# A nanobody against an AP2-like integrase N-terminal domain

The site posed a mixed chemical problem: nonpolar side chains on a helix and neighbouring strands lay among charged residues and exposed backbone groups. A binder had to cover the former without stranding the latter. The target was an AP2-like integrase N-terminal domain-containing protein from Phytohabitans, possibly just one domain of it.

Target: MARLAKLVEQANLISHEPIPGTPGVLVQVQLHHDRDRGWWEVTARETRGDRRKTQQRYQSEQEAQEVLGRVYALYEGQGRWEVQNYRER

Starting nanobody: EVQLVESGGGLVQPGGSLRLSCAASGFPIKDNNSSWVRQAPGKGLEWVSYINSSTGRTNYADSVKGRFTISRDNSKNTLYLQMNSLRAEDTASYYCARARTGNAPFAVWGQGTLVTVSS

Backbone model:
Amino acid sequence: MARLAKLVEQANLISHEPIPGTPGVLVQVQLHHDRDRGWWEVTARETRGDRRKTQQRYQSEQEAQEVLGRVYALYEGQGRWEVQNYRER
Amino acid sequence: EVQLVESGGGLVQPGGSLRLSCAASGFPIKDNNSSWVRQAPGKGLEWVSYINSSTGRTNYADSVKGRFTISRDNSKNTLYLQMNSLRAEDTASYYCARARTGNAPFAVWGQGTLVTVSS
């Protein structure tokens, strides 16, 4: 499926406890905005275990940003977030 | 149905202590990483403490190290936060949260319990 949504924000959780031979990034989170369909999509990708991908759509940026804030706060004890913002591109 | 309910908040003087509880239902606390997160009035969310379900390893924000202790009682399916040497800057609503997404898209959160540290 061709992706028409714009990447607005991306964050990588860098593990505090590196394990040789495994990725140092535990979770990648992305926020996309689909201008044509009007929704905001949060995607989380785990790099260990089942390597689960989770996606959820919201009708407003405020809802999506609230979810991002909760995810950032929740996982902070396991690593350090490196966040990139693409809103002005 | 998965639920987390916080309790134990209240008004306490600087230097005092409180123990917060987080009762879990719908899942075993021993099988899930757990965190405490707080939100001071008018501010954003701040991570406080974490316990790994598999290893029992704990971690703390620098602002609370040496004063707060996370623990759990698996027989009661309950997570705890012992808070000692409380300071005015610890005033916040405290939330417990399941750190692992599991089958849910994101975290499960409680409704919070208010801690006020004031003279």
């Amino acid at each position: 499926m061709a992706r028409l949504a714009k990447l607005v924000e991306q964050a990588n959780l860098i593990s505090h406890e590196p394990i040789p031979g495994t990725p140092g990034v535990l979770v990648q989170v992305q926020l996309h905005h689909d201008r044509d369909r009007g929704w905001w999509e949060v995607t989380a990708r785990e790099t260990r275990g089942d390597r689960r991908k989770t996606q959820q759509r919201y009708q407003s940026e405020q809802e999506a940003q609230e979810v991002l804030g909760r995810v950032y706060a929740l996982y902070e004890g396991q690593g350090r977030w490196e966040v990139q913002n693409y809103r002005e591109r | 149905e998965v639920q987390l309910v916080e309790s134990g908040g209240g008004l306490v003087q600087p230097g005092g202590s409180l123990r917060l509880s987080c009762a879990a239902s719908g899942f075993p606390i021993k099988d899930n990483n757990s965190s405490w997160v707080r939100q001071a009035p008018g501010k954003g969310l701040e991570w406080v403490s974490y316990i790994n379900s598999s290893t029992g390893r704990t971690n703390y924000a620098d602002s609370v190290k040496g004063r707060f202790t996370i623990s759990r009682d698996n027989s009661k399916n309950t997570l705890y936060l012992q808070m000692n040497s409380l300071r005015a800057e610890d005033t916040a609503s405290y939330y417990c949260a399941r750190a692992r997404t599991g089958n849910a898209p994101f975290a499960v959160w409680g409704q919070g319990t208010l801690v006020t540290v004031s003279s």

Every structure and binding effect here was predicted by computation, not measured. Numbering runs sequentially along each chain, without an antibody scheme. Substitutions were all in the nanobody, and each mutant was built on and compared with the baseline, the best design so far.

## Mutant 1

Proline replaced CDR2 Tyr50, which touched target Gln78, and glycine replaced CDR3 Phe106, which covered target Val42, Ala44, Val67 and Val71. Swapping these in left a much weaker predicted binder. No reliable pose emerged. Losing both aromatic rings probably removed important packing, though their shares could not be separated.

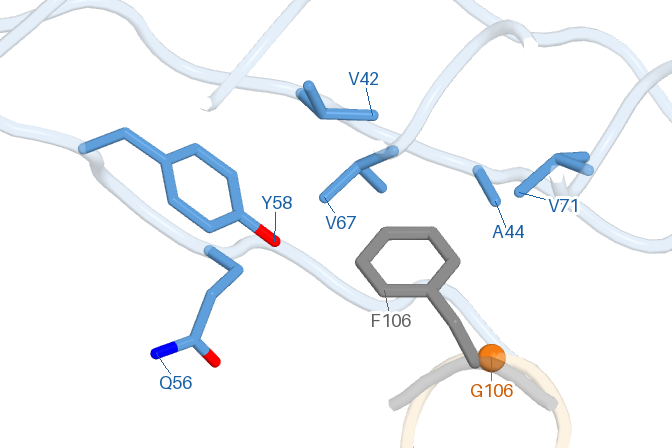
Glycine for Phe106, overlaid on the earlier pose by target Val42, Ala44, Val67 and Val71 (old side chain gray, new orange, target blue). These views use one predicted model apiece and draw its polar contacts as dashes; the text follows the consensus of the predictions, so the two can differ.

## Mutant 2

Alanine went in place of CDR3 Pro105, which grazed target Gln56. Predicted affinity was roughly maintained, and the baseline stayed. Alanine merely brushed target Val71, suggesting that neither side chain contributed much.

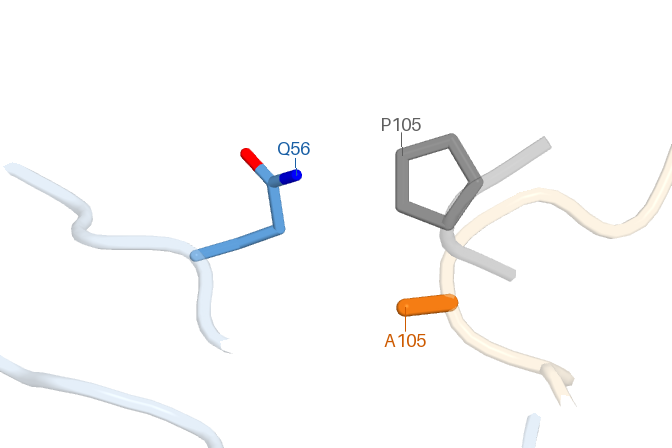
Alanine for Pro105 near target Gln56, with the old binder overlaid on the new pose.

## Mutant 3

In CDR3, proline replaced Ala99, which touched target Leu74 and hydrogen-bonded through its backbone to Tyr75. Leucine replaced Thr101, a hydrogen-bond partner of target Glu46. Introducing the pair raised predicted binding, and both were carried forward.

Pro99 rested against target Leu74 and Tyr75. Leu101 reached target Ala44, Arg45, Glu46, Arg52 and Tyr75, its backbone bonding to Glu46 and Tyr75. Broader nonpolar coverage and a stiffer loop were plausible contributors.

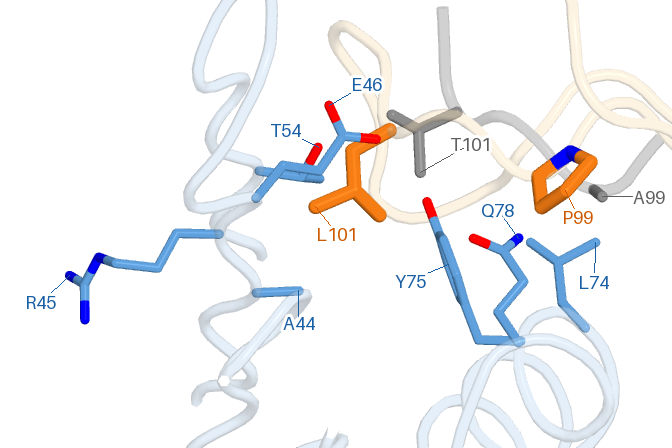
Leucine for Thr101 and proline for Ala99 beside target Ala44, Arg45, Glu46, Leu74 and Tyr75.

## Mutant 4

Glycine replaced CDR1 Ser35 and serine replaced Ala97 at the base of CDR3; both originals lightly touched target Leu74. This sequence was predicted to bind more loosely and was dropped. Gly35 made no lasting contact, Ser97 still grazed Leu74, and binder Asn33 gained a hydrogen bond to target Gln78. These small shifts did not clearly explain the loss.

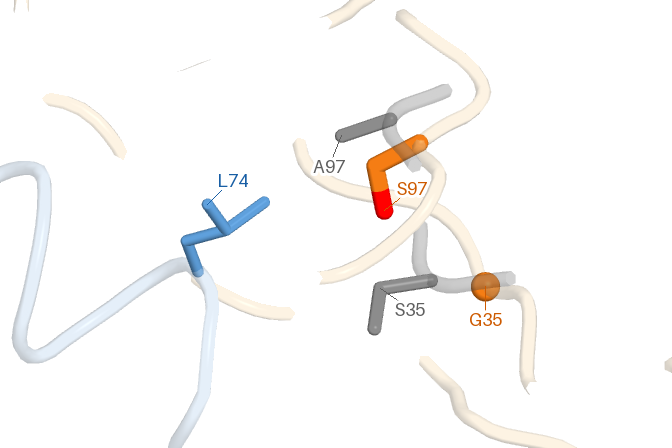
Serine for Ala97 and glycine for Ser35 near target Leu74.

## Mutant 5

Aspartate replaced Leu101, which spanned target Ala44 to Glu46, Arg52 and Tyr75, and isoleucine replaced Phe106, then against target Val67. Judged against the baseline, the modelled hold was far looser. Asp101 disengaged, Ile106 only skimmed target Val71, and binder Asn59 lost its bond to the target Gly77 backbone. Two hydrophobic anchors had apparently been weakened together.

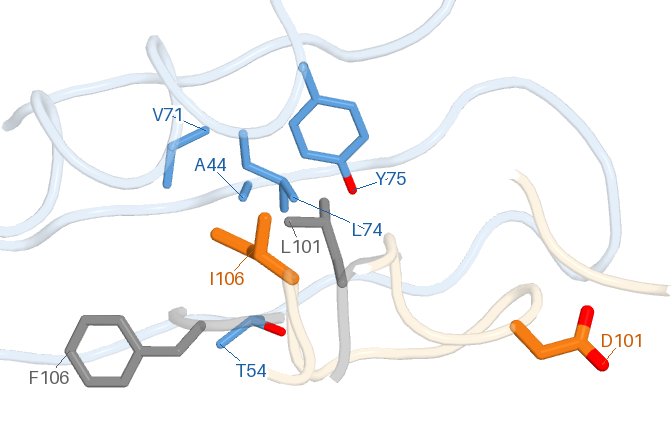
Isoleucine for Phe106 and aspartate for Leu101 with target Ala44, Val71 and Tyr75, the old binder overlaid on the new pose.

## Mutant 6

Valine went in place of Tyr50, which lay against target Gly77 and Gln78. In its presence, predicted binding appeared diminished. Valine kept only the Gly77 contact, probably being too short to cover the end of the helix. A new bond from binder Asn33 to Gln78 did not compensate.

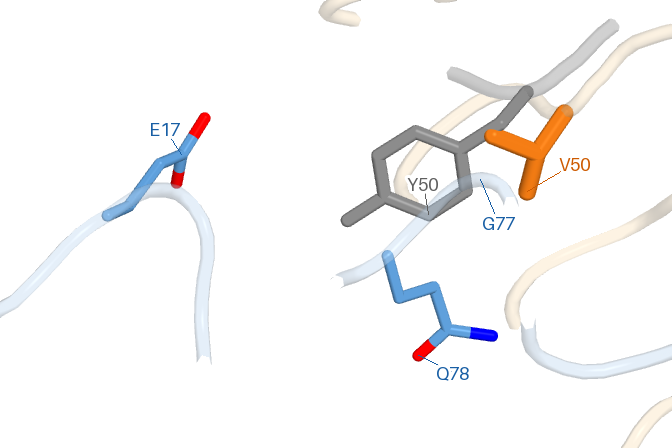
Valine for Tyr50 near target Glu17, Gly77 and Gln78.

## Mutant 7

Tyrosine replaced CDR3 Arg100, which formed a salt bridge with target Asp50, lay against the like-charged Arg52 and bonded through its backbone to Tyr75. Aspartate replaced Phe106, the partner of target Val67. The swap left a weaker predicted binder.

Tyr100 kept only the Arg52 contact, Asp106 skimmed target Val67 and Arg70, and binder Gly102 lost its bond to target Thr54. The missing salt bridge or a charge facing nonpolar surface could have been responsible.

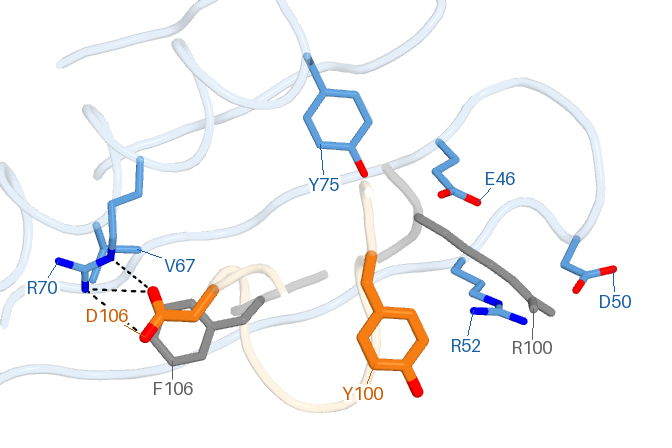
Aspartate for Phe106 and tyrosine for Arg100 among target Asp50, Arg52, Val67, Arg70 and Tyr75.

## Mutant 8

Aspartate alone replaced Leu101, which bridged the target's Ala44 strand, Arg52 and Tyr75. Predicted affinity decreased. Asp101 found no stable partner, and binder Trp109 lost contact with target Leu74. A short carboxylate presumably suited this partly nonpolar surface poorly, especially near target Glu46. The steeper fall in mutant 5 suggested that isoleucine at 106 had added its own cost.

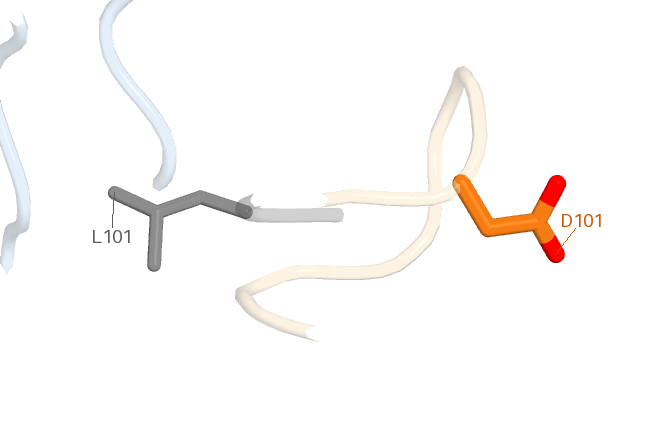
Aspartate for Leu101, the old binder overlaid on the new pose, with no target residue close enough to draw.

## Mutant 9

Tyrosine replaced Arg100, the partner of target Asp50, Arg52 and Tyr75, and valine replaced Pro105, then against target Gln56. Introducing them lowered predicted binding. Tyr100 retained Arg52 and Tyr75, Val105 made no persistent contact, and binder Leu101 lost its backbone bonds. Both Tyr100 mutants lacked the salt bridge, but neither isolated that loss.

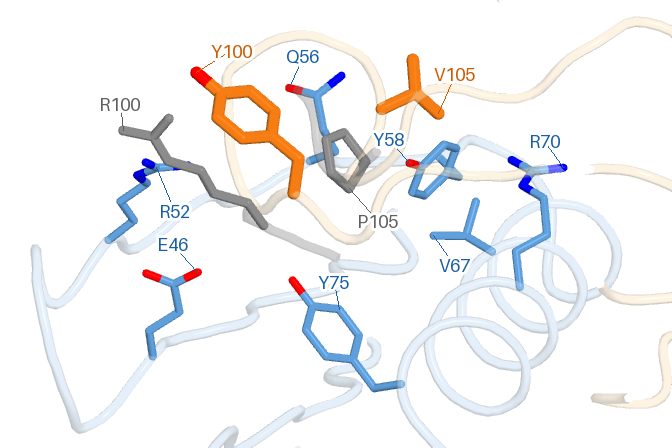
Tyrosine for Arg100 and valine for Pro105 near target Arg52, Gln56 and Tyr75.

## Mutant 10

Threonine returned in place of Leu101, which covered the target from Ala44 across to Tyr75, and leucine replaced Phe106, next to target Val67. The sequence bound much more loosely in the prediction. Thr101 made no dependable contact, while Leu106 settled against target Val71. The smaller side chains probably left both surfaces underfilled.

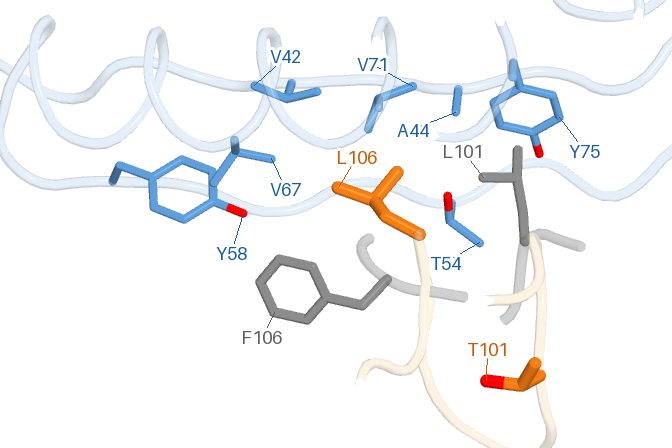
Leucine for Phe106 and threonine for Leu101 near target Val42, Ala44, Val67, Val71 and Tyr75.

## Mutant 11

Arginine replaced CDR1 Asn33, which grazed target Gln78, and glycine replaced CDR3 Ala104, which had no regular partner. The predicted hold was firmer, and this became the baseline.

Arg33 lay along target Gln78 and hydrogen-bonded to it. Gly104 brushed target Thr54 and Gln56, and binder Gly102 gained a backbone-to-backbone bond with target Lys53, although the Arg100 contact with target Arg52 and the Leu101 bond to target Glu46 disappeared. Arginine's reach, glycine's flexibility or both may have helped.

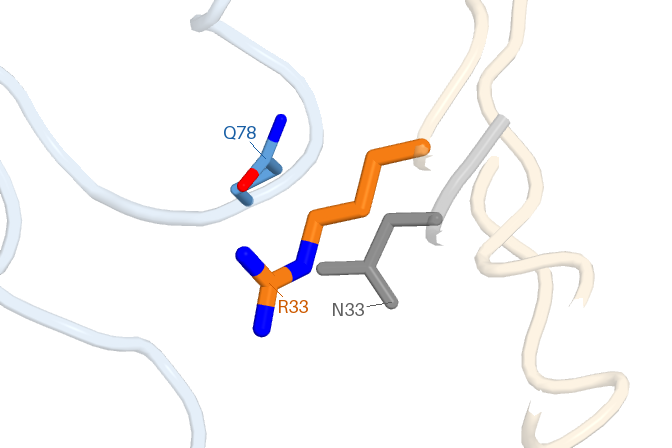
Arginine for Asn33 beside target Gln78.

## Mutant 12

Serine replaced CDR3 Arg98, which skimmed target Leu74, and histidine replaced Pro99, seated against target Leu74 and Tyr75. With these present, predicted binding appeared greatly diminished. Ser98 lost touch, while His99 kept both partners. Binder Arg33, Trp47 and Leu101 lost their interactions with target Gln78, Ala73 and Ala44, respectively, suggesting a wider shift in fit.

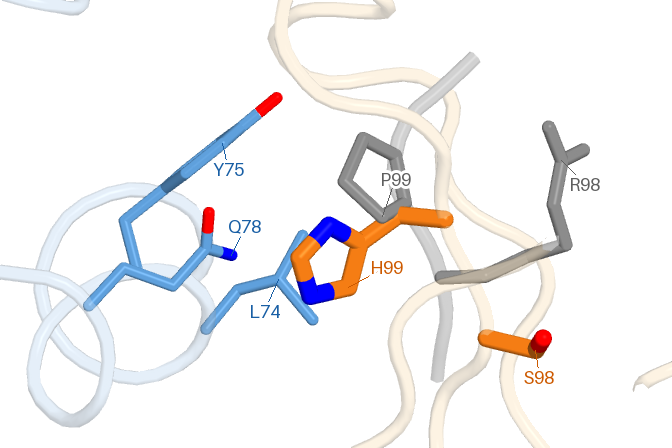
Histidine for Pro99 and serine for Arg98 near target Leu74, Tyr75 and Gln78.

## Mutant 13

Valine alone went in place of Pro99, against target Leu74 and Tyr75. The swap left a far weaker predicted binder. Valine touched the same residues, but binder Arg33 again lost its bond to target Gln78. Direct contacts explained little; proline's compact, backbone-restraining ring may have set the loop's shape.

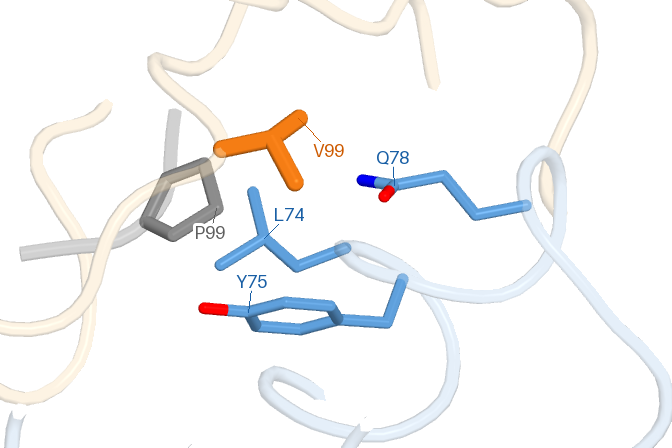
Valine for Pro99 near target Leu74, Tyr75 and Gln78.

## Mutant 14

Methionine replaced CDR3 Gly102, whose backbone hydrogen-bonded to target Lys53 and Thr54. Predicted affinity decreased sharply. Met102 held no lasting contact, and binder Phe106 parted from target Gln56. Approaching the strand so closely probably required glycine's small size or unusual backbone angles.

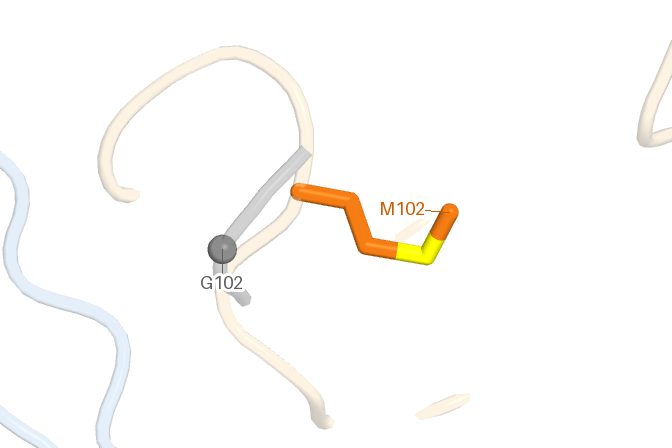
Methionine for Gly102, the old binder overlaid on the new pose, with no target residue near enough to draw.

## Mutant 15

Aspartate replaced Pro105, now lightly touching target Thr54. Introducing it raised predicted binding, and it joined the baseline. Asp105 hydrogen-bonded to Thr54 through its backbone. Removing proline frees an amide NH, but alanine had brought no gain on the starting loop, so the polar side chain or the intervening substitutions may also have mattered.

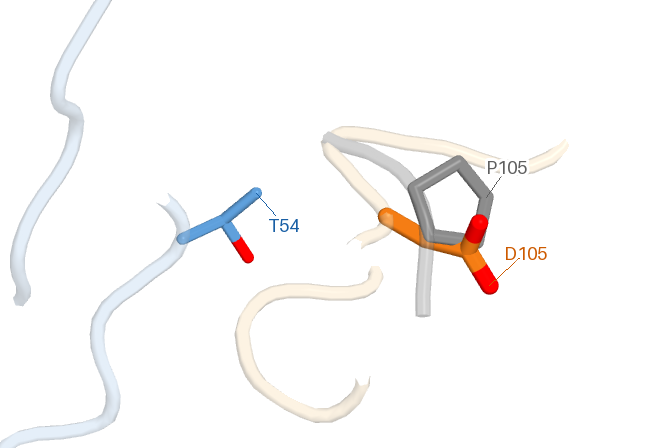
Aspartate for Pro105 beside target Thr54.

## Mutant 16

Valine replaced Leu101, against target Ala44, Arg45 and Arg52. Leucine replaced Phe106, which now covered target Val42, Ala44, Thr54, Gln56, Val67 and Val71. The sequence was predicted to bind far more loosely. Val101 kept only Arg52, Leu106 kept Thr54, Val67 and Val71, and binder Asp105 lost its backbone bond. Hydrophobicity without sufficient reach seemed inadequate.

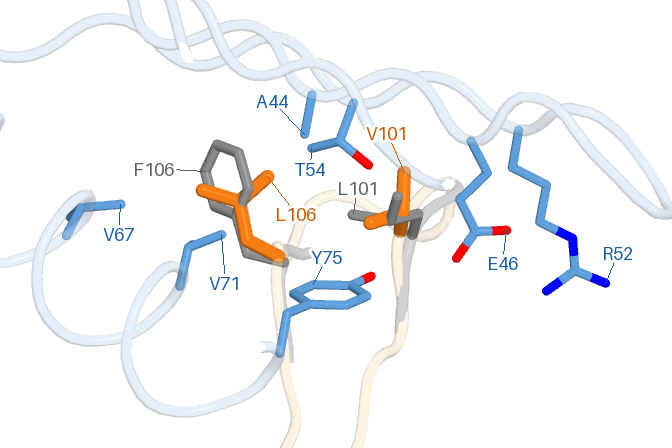
Leucine for Phe106 and valine for Leu101 near target Ala44, Arg52, Thr54, Val67 and Val71.

## Mutant 17

Alanine replaced Asp105, backbone-bonded to target Thr54, and glycine replaced Phe106, set between the target's strands and helix. Against the baseline, the computed hold was much looser. Ala105 only brushed target Thr54, Val67 and Val71, Gly106 disengaged, and binder Gly102 lost its Thr54 bond. The vacated aromatic site was a likely contributor.

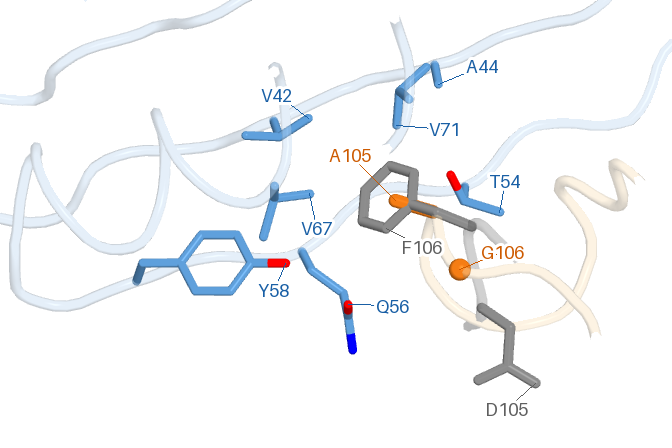
Glycine for Phe106 and alanine for Asp105 near target Val42, Ala44, Thr54, Val67 and Val71.

## Mutant 18

Threonine replaced CDR2 Arg57, salt-bridged to target Glu17, and glutamate replaced Asp105, backbone-bonded to target Thr54. Predicted binding appeared essentially unaffected, and the baseline stood. Thr57 only grazed Glu17, while Glu105 preserved the backbone bond. The salt bridge seemed dispensable, unless the two changes offset each other.

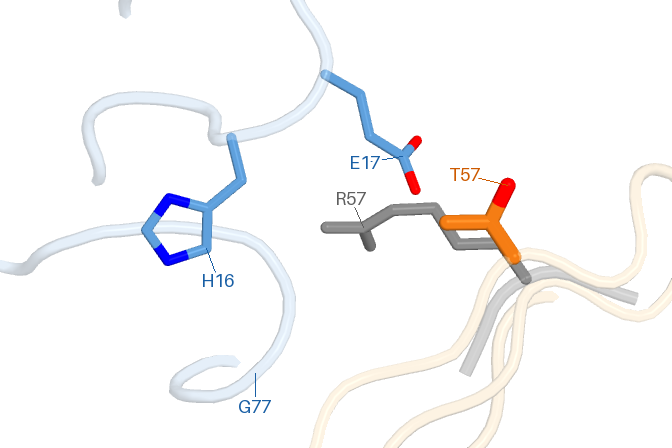
Threonine for Arg57 near target His16, Glu17 and Gly77.

## The final design

Mutant 15 was the best overall, carrying Arg33, Pro99, Leu101, Gly104 and Asp105. Its predicted binding far exceeded the starting design's, with a confidently modelled interface.

Final nanobody: EVQLVESGGGLVQPGGSLRLSCAASGFPIKDNRSSWVRQAPGKGLEWVSYINSSTGRTNYADSVKGRFTISRDNSKNTLYLQMNSLRAEDTASYYCARPRLGNGDFAVWGQGTLVTVSS

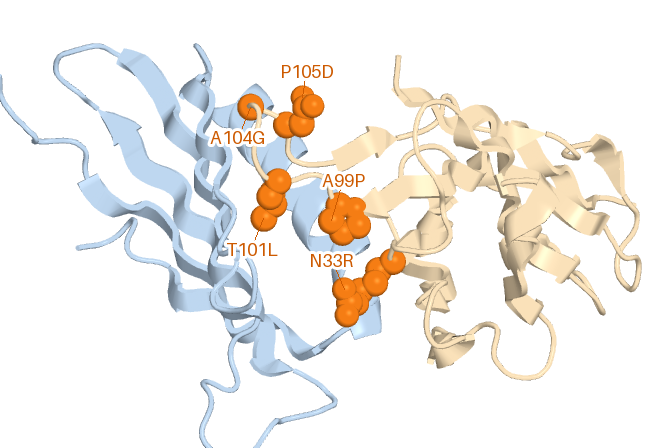
The final complex, target pale blue and binder pale orange, with side chains that differ from the start as orange spheres.

## What the target wants

The predictions favored a CDR3 with two hydrophobic anchors: leucine at 101 against target Ala44, Arg45 and Arg52, and phenylalanine at 106 over target Val42, Ala44, Val67 and Val71. Every mutant shrinking or charging either fared worse, although 106 was never changed alone.

Around them, the models preferred proline at 99 against target Leu74 and Tyr75, glycine at 102 along target Lys53 and Thr54, and aspartate, or perhaps glutamate, at 105. Gly104, whose backbone finally bonded to target Gln56, and Arg33, against target Gln78, were favored as a pair.

At the target helix, the predictions supported keeping the long aromatic Tyr50. Binder Ser35 and Asn59 bonded to the helix backbone, while the untested framework residues Val37, Leu45, Trp47 and Trp109 supplied packing. The models argued against shortened anchors, aspartate at 101, valine at 99, bulk at 102 and, less certainly, tyrosine at 100.